# Substitutions in a minibinder against a Streptomyces carboxymuconolactone decarboxylase

The target was carboxymuconolactone decarboxylase from Streptomyces.

Target sequence: MSTQSDAATTRYERGIELLEKAYGVDATAQTVSYLDTISPDYTRYLVEAGFADIYGREAIDQRGREVINVIALTALGGLEGQLERHLEAALALGTSPLEIVETLIHLTLIIGHPKANAALAVAKSVFDRLGVDPVPQAS

Starting binder sequence: MSESERRIEELLAALYRVKEDMTPEEREVYVRIARAYALGMLPDEEAPERRAADLARLLERVTRRVAERLGQ

Folding the sequences together gives this model.
Amino acid sequence: MSTQSDAATTRYERGIELLEKAYGVDATAQTVSYLDTISPDYTRYLVEAGFADIYGREAIDQRGREVINVIALTALGGLEGQLERHLEAALALGTSPLEIVETLIHLTLIIGHPKANAALAVAKSVFDRLGVDPVPQAS
Amino acid sequence: MSESERRIEELLAALYRVKEDMTPEEREVYVRIARAYALGMLPDEEAPERRAADLARLLERVTRRVAERLGQ
């Protein structure tokens, strides 16, 4: 098969395509433009290595990636606004309220009760806004 | 939290409650906006307003379709 001078998609272009699919064209352009004001070399690395290479890996789907984000934000602590937003993204991607609660309970084994309990409080605020009960109770 | 951010969160919650009535294309838009909102660091002053407007239009379409199915 000939591999002649086809306009092959570069790693950069592939990374941009994945960002646009995940976040939209406008959000991608704004994020890239912002990062370019800080370090164009870092922006290129993030787009190529982060998105073309890592984000394109198939073992973890988008729902799983957002659950990882919830876990990381819980462990960092003090980022309740961002945690709330990523909980909502995880829910939008199909993660159940029960899965969220069980994930945060499991984290007590690794990061201790204070951070896990703080994250559970954030999750309850999200569930209250959504009008859901993650663990239905017999009445 | 800004007025626009509060509105976005209210619209996302309303859409979550009707998510089973979304078409696949509508669900893709909903998910994309929820994820973009989670980024939180976009420097466009109008991005929050645009997100809210997109979500409001989506909610209106889904709600209208549910009402039509129920004969209301």

None of these binders was made or assayed, and all structures and binding effects are computed predictions.

## 1. Binder positions 9 and 51

Glu9 to Arg was combined with Arg51 to Tyr. Glu9, in helix 1, lay near the like-charged target Glu84, while Arg51, in helix 3, had no stable target contact. The variant was predicted to gain affinity and became the working design.

Arg9 formed a salt bridge with target Glu84 and packed against target Arg129 despite their shared charge. Tyr51 grazed target Ala27. Turning repulsion into attraction probably helped, although binder Glu5 lost its salt bridge to target Arg85.

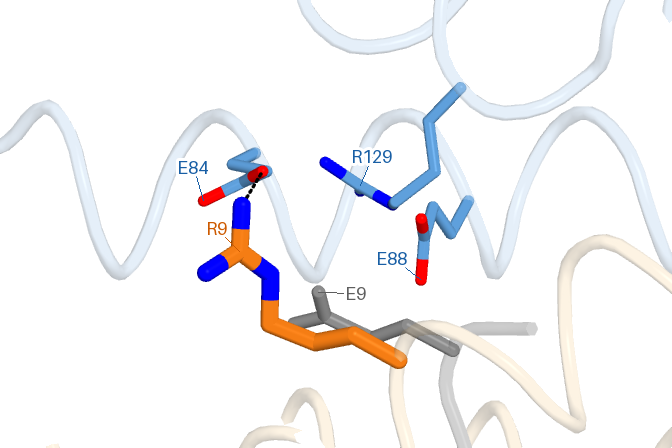
Glu9 to Arg with target Glu84, Glu88 and Arg129, showing the old side chain in gray, the new in orange and target residues in blue. Dashes in these pictures mark polar contacts in a single prediction; only those that persist from model to model count as bonds in the text.

## 2. Binder positions 32, 34 and 39

Helix 2 received Arg32 to Phe, Ala34 to Leu and Leu39 to His. On the target, Arg32 had packed against Ala22 and Tyr23, Ala34 had brushed Ala89 and Ala92, and Leu39 had met Tyr23 and His86. Swapping in these residues left a much weaker predicted binder.

No reliable binding arrangement emerged. Crowding at 34, added polarity at 39 or loss of Arg32 could each have contributed.

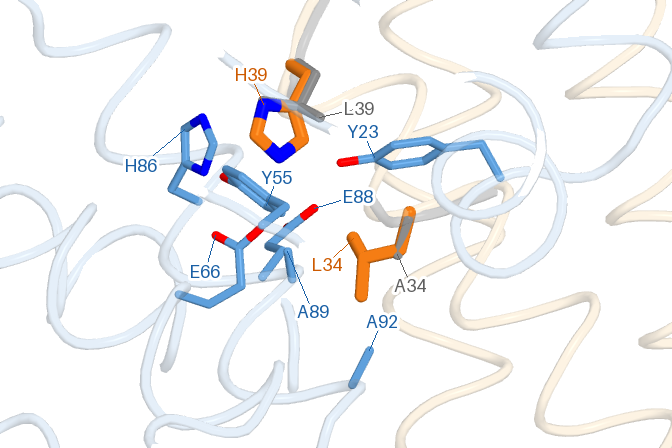
Leu39 to His and Ala34 to Leu, overlaid on the earlier pose, with target Tyr23, His86, Ala89 and Ala92.

## 3. Binder positions 16 and 38

The substitutions were Tyr16 to Arg and Ala38 to Gly. Tyr16 had rested on target Leu91, Leu130 and Val132. Ala38 had packed against target Arg85 and His86, its backbone hydrogen-bonding to the latter. Predicted affinity fell sharply relative to the working design.

The complex could not be modelled with confidence. Arginine is a poor match for a hydrophobic patch, and glycine both removes a packing methyl group and tends to loosen helices.

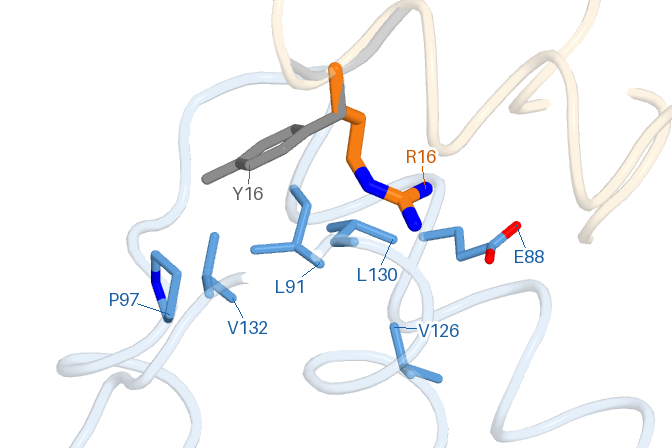
Tyr16 to Arg, overlaid on the earlier pose, with target Leu91, Leu130 and Val132.

## 4. Binder positions 12, 32 and 34

This design carried Leu12 to Ile, Arg32 to Gln and Ala34 to Lys. Leu12 had only skimmed target Glu88, Arg32 had lain against target Ala22 and Tyr23, and Ala34 had lightly touched target Ala89 and Ala92. The variant behaved as a compromised binder in the model.

Ile12 packed against target Glu88, and Gln32 and Lys34 hydrogen-bonded to the backbones of target Lys21 and Glu88, respectively. However, binder Ala13 lost target Arg129 and Leu130, and binder Tyr16 lost target Leu91. The new polar contacts apparently did not offset poorer seating of helix 1.

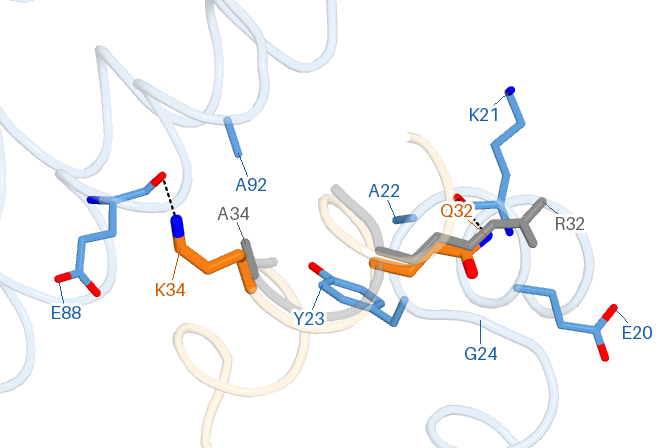
Arg32 to Gln and Ala34 to Lys with target Lys21, Ala22, Tyr23, Glu88 and Ala92.

## 5. Binder positions 30 and 38

Tyr30 to Asp was paired with Ala38 to Ile. Tyr30 had covered target Ala92, and Ala38 had sat against target Arg85 and His86. The variant was predicted to lose much of its affinity.

Its placement on the target was uncertain. Aspartate offers little nonpolar surface, and branched isoleucine may not have fitted where alanine did.

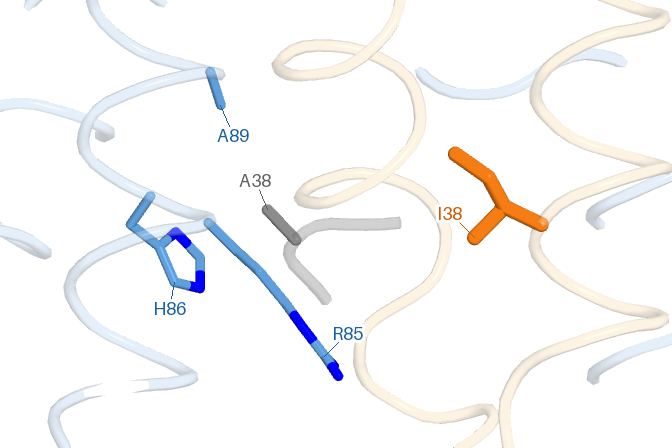
Ala38 to Ile, overlaid on the earlier pose, with target Arg85, His86 and Ala89.

## 6. Binder positions 10, 32 and 36

Glu10 to Tyr, Arg32 to Asp and Ala36 to Met were introduced together. Glu10 had no lasting target contact, whereas Arg32 and Ala36 both touched target Tyr23, and Arg32 also reached target Ala22. These swaps left a far weaker predicted binder.

No dependable pose was found. Aspartate lacks arginine's long packing surface, and methionine may have crowded target Tyr23.

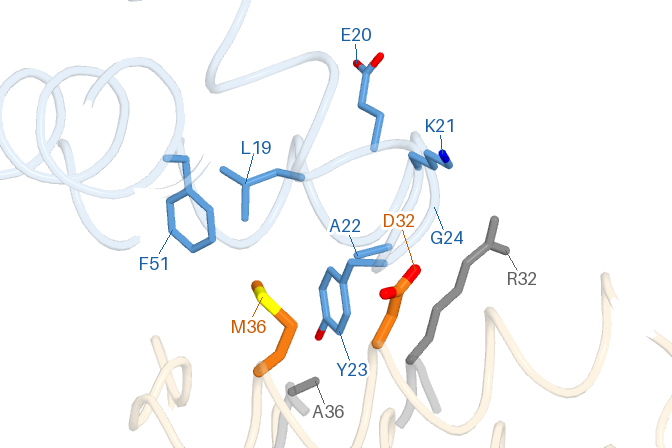
Arg32 to Asp and Ala36 to Met with target Ala22, Tyr23 and Gly24.

## 7. Binder positions 22, 35 and 39

The design combined Met22 to Leu, Arg35 to Lys and Leu39 to Phe. Met22, in a loop, made no regular target contact. Arg35 had packed against target Tyr23, Gln62 and Leu93, with a hydrogen bond to Gln62 and a salt bridge to target Glu66. Leu39 had touched target Tyr23 and His86. Predicted affinity increased over the working design, and all three substitutions were carried forward.

Leu22 remained free of the target. Lys35 lost the salt bridge but kept the hydrogen bond and reached target Ala22. Phe39 packed against target Tyr23, an aromatic pairing that may have helped, though it was not tested alone.

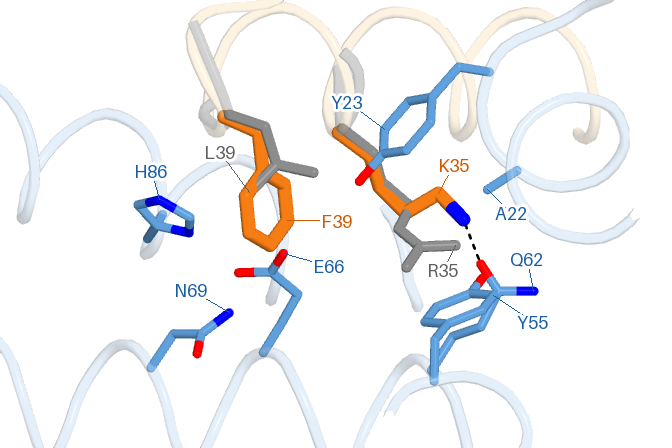
Arg35 to Lys and Leu39 to Phe with target Ala22, Tyr23, Gln62, Glu66 and His86.

## 8. Binder positions 30 and 37

Tyr30 to Asp was next combined with Tyr37 to Arg. The tyrosines had packed against target Ala92 and Arg85, respectively. The variant was modelled as a severely compromised binder.

Asp30 hardly reached target Ala92, while Arg37 made a salt bridge with target Glu88. One ion pair was presumably a poor exchange for two packed rings.

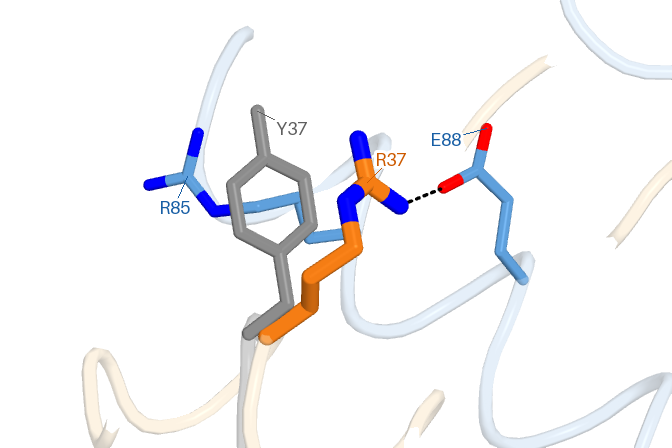
Tyr37 to Arg with target Arg85 and Glu88.

## 9. Binder positions 52 and 58

Helix 3 received Ala52 to Trp and Leu58 to Ser, neither original residue having a persistent target contact. The variant was predicted to gain affinity and became the working design.

Trp52 packed against target Arg85, while Ser58 stayed out of contact. Binder Phe39, Leu42 and Tyr51 gained contacts with target Thr31, Tyr34 and Gln30, respectively, although binder Met41 and Pro43 lost packing. An indole ring suits an arginine side chain, so the enlarged interface was a plausible cause.

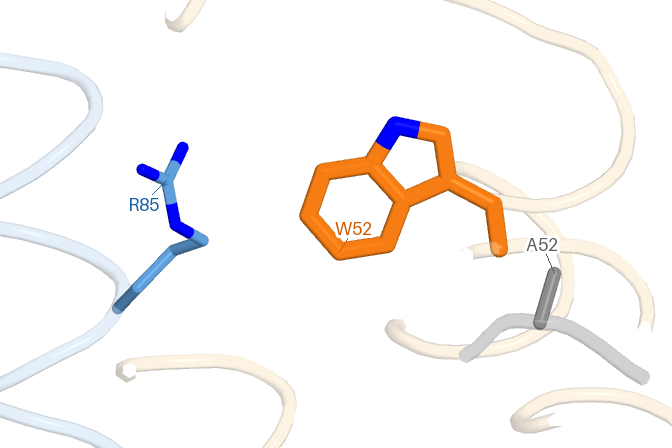
Ala52 to Trp with target Arg85, the old binder overlaid on the new pose.

## 10. Binder positions 16 and 38

Tyr16 to Met accompanied Ala38 to Asn. Tyr16 had occupied the patch of target Leu91, Leu130 and Val132, and Ala38 had fitted against target Arg85 and His86. The swaps left a markedly weaker predicted binder.

The model gave no trustworthy arrangement. Methionine is hydrophobic but lacks a broad ring, and asparagine adds polar bulk at a seemingly tight site.

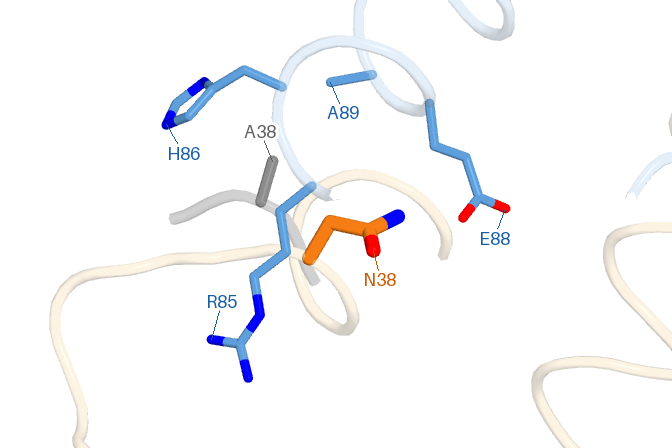
Ala38 to Asn with target Arg85, His86, Glu88 and Ala89.

## 11. Binder positions 38 and 42

The substitutions were Ala38 to Glu and Leu42 to Tyr. Ala38 had contacted target Arg85 and His86, and Leu42, in a loop, had leaned on target Tyr34. Computed affinity dropped steeply from that of the working design.

Tyr42 kept that packing and hydrogen-bonded to the backbone of target Gln30. Glu38 hydrogen-bonded to target His86 but approached the like-charged target Glu66, and binder Lys35 lost contact with target Ala22. Repulsion may have compounded a poor fit at 38.

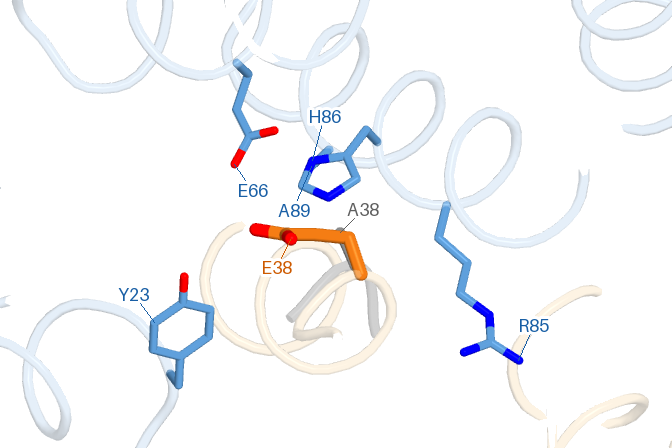
Ala38 to Glu with target Glu66, Arg85, His86 and Ala89.

## 12. Binder positions 14, 25 and 35

This design carried Ala14 to Tyr, Glu25 to Asp and Lys35 to Arg, the last restoring the starting residue. Only Lys35 had steadily engaged the target, packing against its Ala22, Tyr23 and Leu93 and hydrogen-bonding to its Gln62 and Ala22 backbone. The variant behaved as an improved binder in the model and became the working design.

Tyr14 and Asp25 made no stable target contact. Arg35 added packing against target Gln62 but lacked the backbone bond, and binder Arg27 and Pro43 lost contacts. These changes did not clearly explain the gain, though the reversal suggested that lysine had not driven the improvement in design 7.

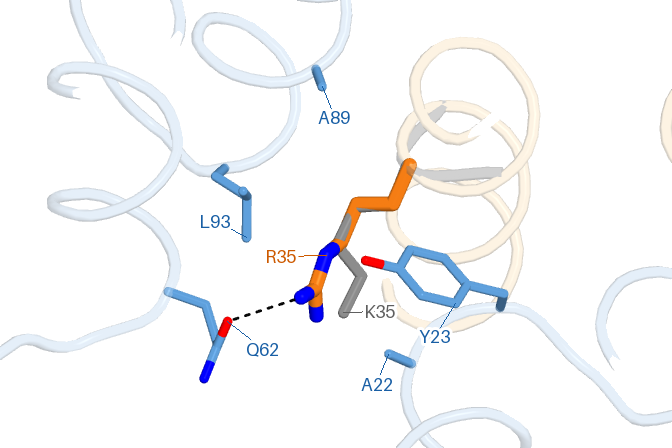
Lys35 to Arg with target Ala22, Tyr23, Gln62 and Leu93.

## 13. Binder positions 29 and 41

Val29 to Ala was paired with Met41 to Leu. Val29 had no consistent target contact, and Met41, in a loop, had packed against target Thr31. The variant was predicted to roughly keep the affinity of the working design and was not adopted.

Leu41 met target Gln82 instead. Binder Leu42 and Pro43 gained packing while binder Ala38 lost its backbone hydrogen bond, changes that may have cancelled out.

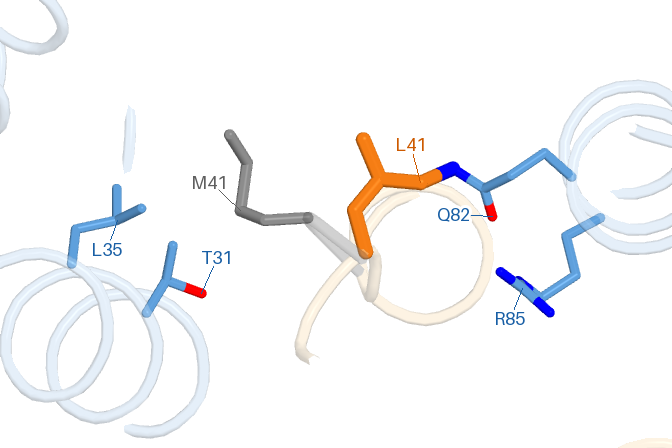
Met41 to Leu with target Thr31, Leu35, Gln82 and Arg85.

## 14. Binder positions 18, 29 and 41

Val18 to Ala joined Val29 to Ala and Met41 to Leu. Of the original residues, only Met41 had reliably touched the target, at its Thr31. The swaps left an about equally good predicted binder, and the working design was retained.

Neither alanine engaged the target, and Leu41 now packed against target Leu46 and Phe51. Its shifting partners suggested a loosely defined site.

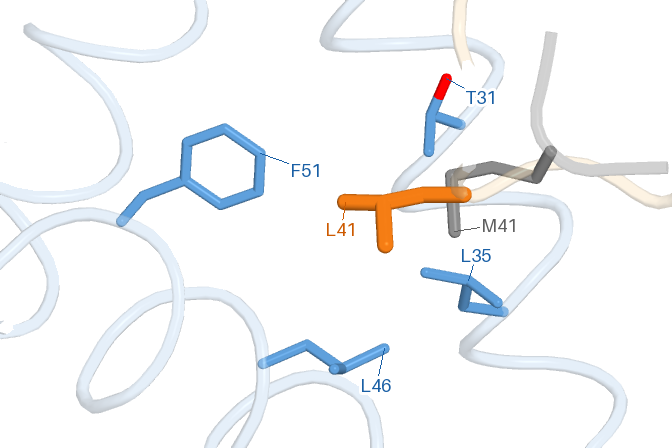
Met41 to Leu with target Thr31, Leu35, Leu46 and Phe51.

## 15. Binder positions 19, 33 and 41

Lys19 to Arg and Ile33 to Thr were combined with Met41 to Leu. The first two residues lacked stable target contacts, while Met41 had rested on target Thr31. Predicted affinity was essentially maintained, and the working design stayed unchanged.

Arg19 and Thr33 remained uninvolved, and Leu41 only grazed target Thr31, Tyr34 and Leu35. Position 41 seemed to accept either hydrophobic side chain.

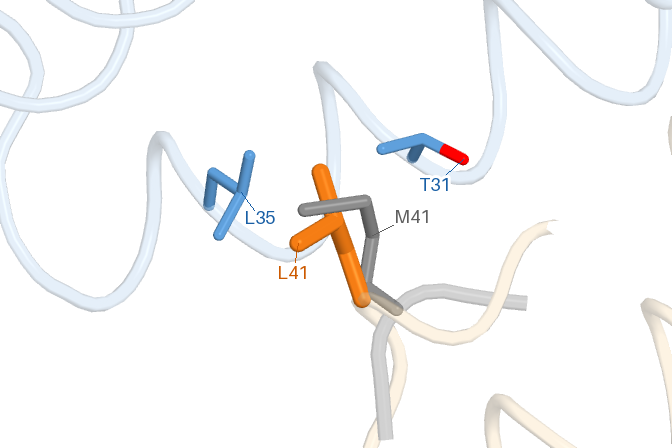
Met41 to Leu with target Thr31 and Leu35.

## 16. Binder positions 13 and 30

The substitutions were Ala13 to Tyr and Tyr30 to Leu. Ala13 had packed against target Leu130, and Tyr30 against target Ala92. The variant was modelled as a heavily compromised binder.

Tyr13 hydrogen-bonded to target Glu88 and Arg129, but binder Tyr16 lost target Val132 and Leu30 scarcely touched target Ala92. Bulk at 13 may have displaced helix 1, and leucine, like aspartate, apparently could not replace the ring at 30.

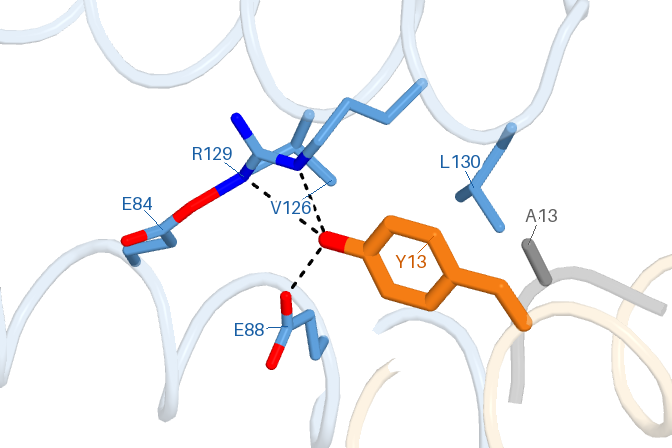
Ala13 to Tyr with target Glu88, Arg129 and Leu130.

## 17. Binder positions 32, 37 and 50

This design combined Arg32 to Ala, Tyr37 to Trp and Arg50 to Lys. Arg32 had spanned target Ala22, Tyr23 and Gly24. Tyr37 had packed against target Arg85 with a backbone hydrogen bond, and Arg50 had brushed target Gln30. The variant was predicted to lose affinity.

Trp37 kept its predecessor's contacts and added a hydrogen bond to target Glu88. Ala32 reached only target Tyr23, Lys50 made no stable contact, and binder Phe39 lost target Leu19. Reduced packing around target Tyr23 was a plausible cause.

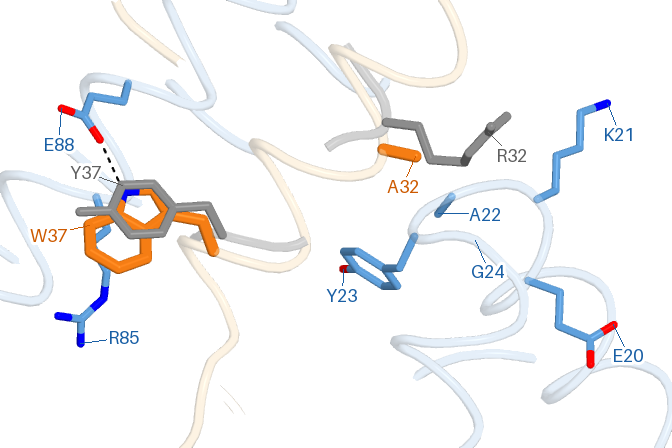
Arg32 to Ala and Tyr37 to Trp with target Ala22, Tyr23, Gly24, Arg85 and Glu88.

## 18. Binder positions 13 and 32

Ala13 to Val was paired with Arg32 to Pro. Ala13 had touched target Leu130, and Arg32 had lain along target Ala22, Tyr23 and Gly24. The swaps left a much weaker predicted binder.

Val13 added packing against target Arg129, but Pro32 retained only target Tyr23. Binder Val31 and Trp52 lost target Ala92 and Arg85, respectively. Proline lacks a backbone hydrogen-bond donor and may have distorted helix 2.

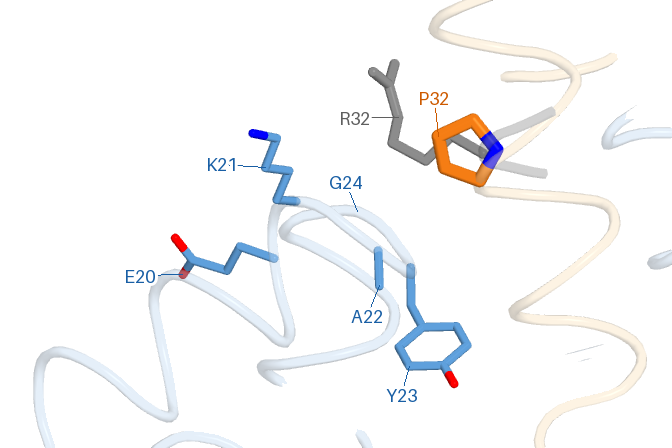
Arg32 to Pro with target Ala22, Tyr23 and Gly24.

## Final design and target preferences

Design 12 was the best overall, with a confidently modelled interface and much stronger predicted binding than the start. It differed by Glu9 to Arg, Ala14 to Tyr, Met22 to Leu, Glu25 to Asp, Leu39 to Phe, Arg51 to Tyr, Ala52 to Trp and Leu58 to Ser.

Final binder sequence: MSESERRIRELLAYLYRVKEDLTPDEREVYVRIARAYAFGMLPDEEAPERYWADLARSLERVTRRVAERLGQ

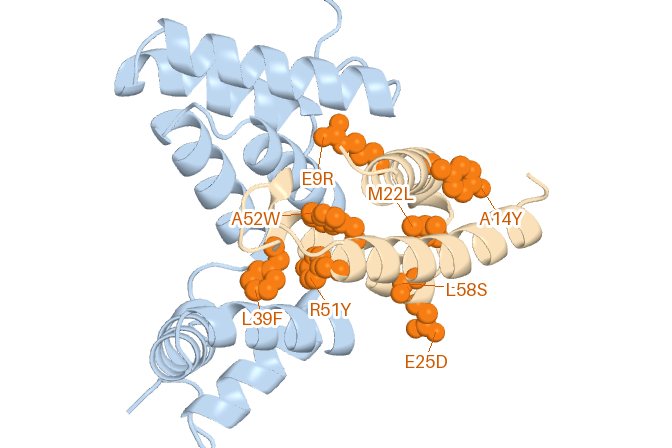
The final complex, with the target in pale blue, the binder in pale orange and side chains that differ from the start as orange spheres.

Because substitutions came in groups, preferences at single positions were inferred. In helix 1, the predictions favored a positive residue at 9 facing target Glu84, a small one at 13, and tyrosine at 16 over target Leu91, Leu130 and Val132.

Helix 2 carried most of the interface. The predictions favored tyrosine at 30 on target Ala92, arginine at 32 along target Ala22 to Gly24, and a long basic residue at 35 reaching target Gln62. They also favored alanine at 34, 36 and especially 38, tyrosine at 37 against target Arg85, and phenylalanine at 39 among target Leu19, Tyr23, Thr31 and Phe51. Aromatic residues at 51 and 52 extended the interface in helix 3, while position 41 tolerated methionine or leucine.

Every design that replaced Ala13, Tyr16, Tyr30, Arg32 or Ala38 of the binder lost predicted affinity. The predictions thus argued against crowding the small positions, placing acids near target Glu66 or Glu84, putting proline in helix 2, and giving up established packing for new hydrogen bonds or salt bridges.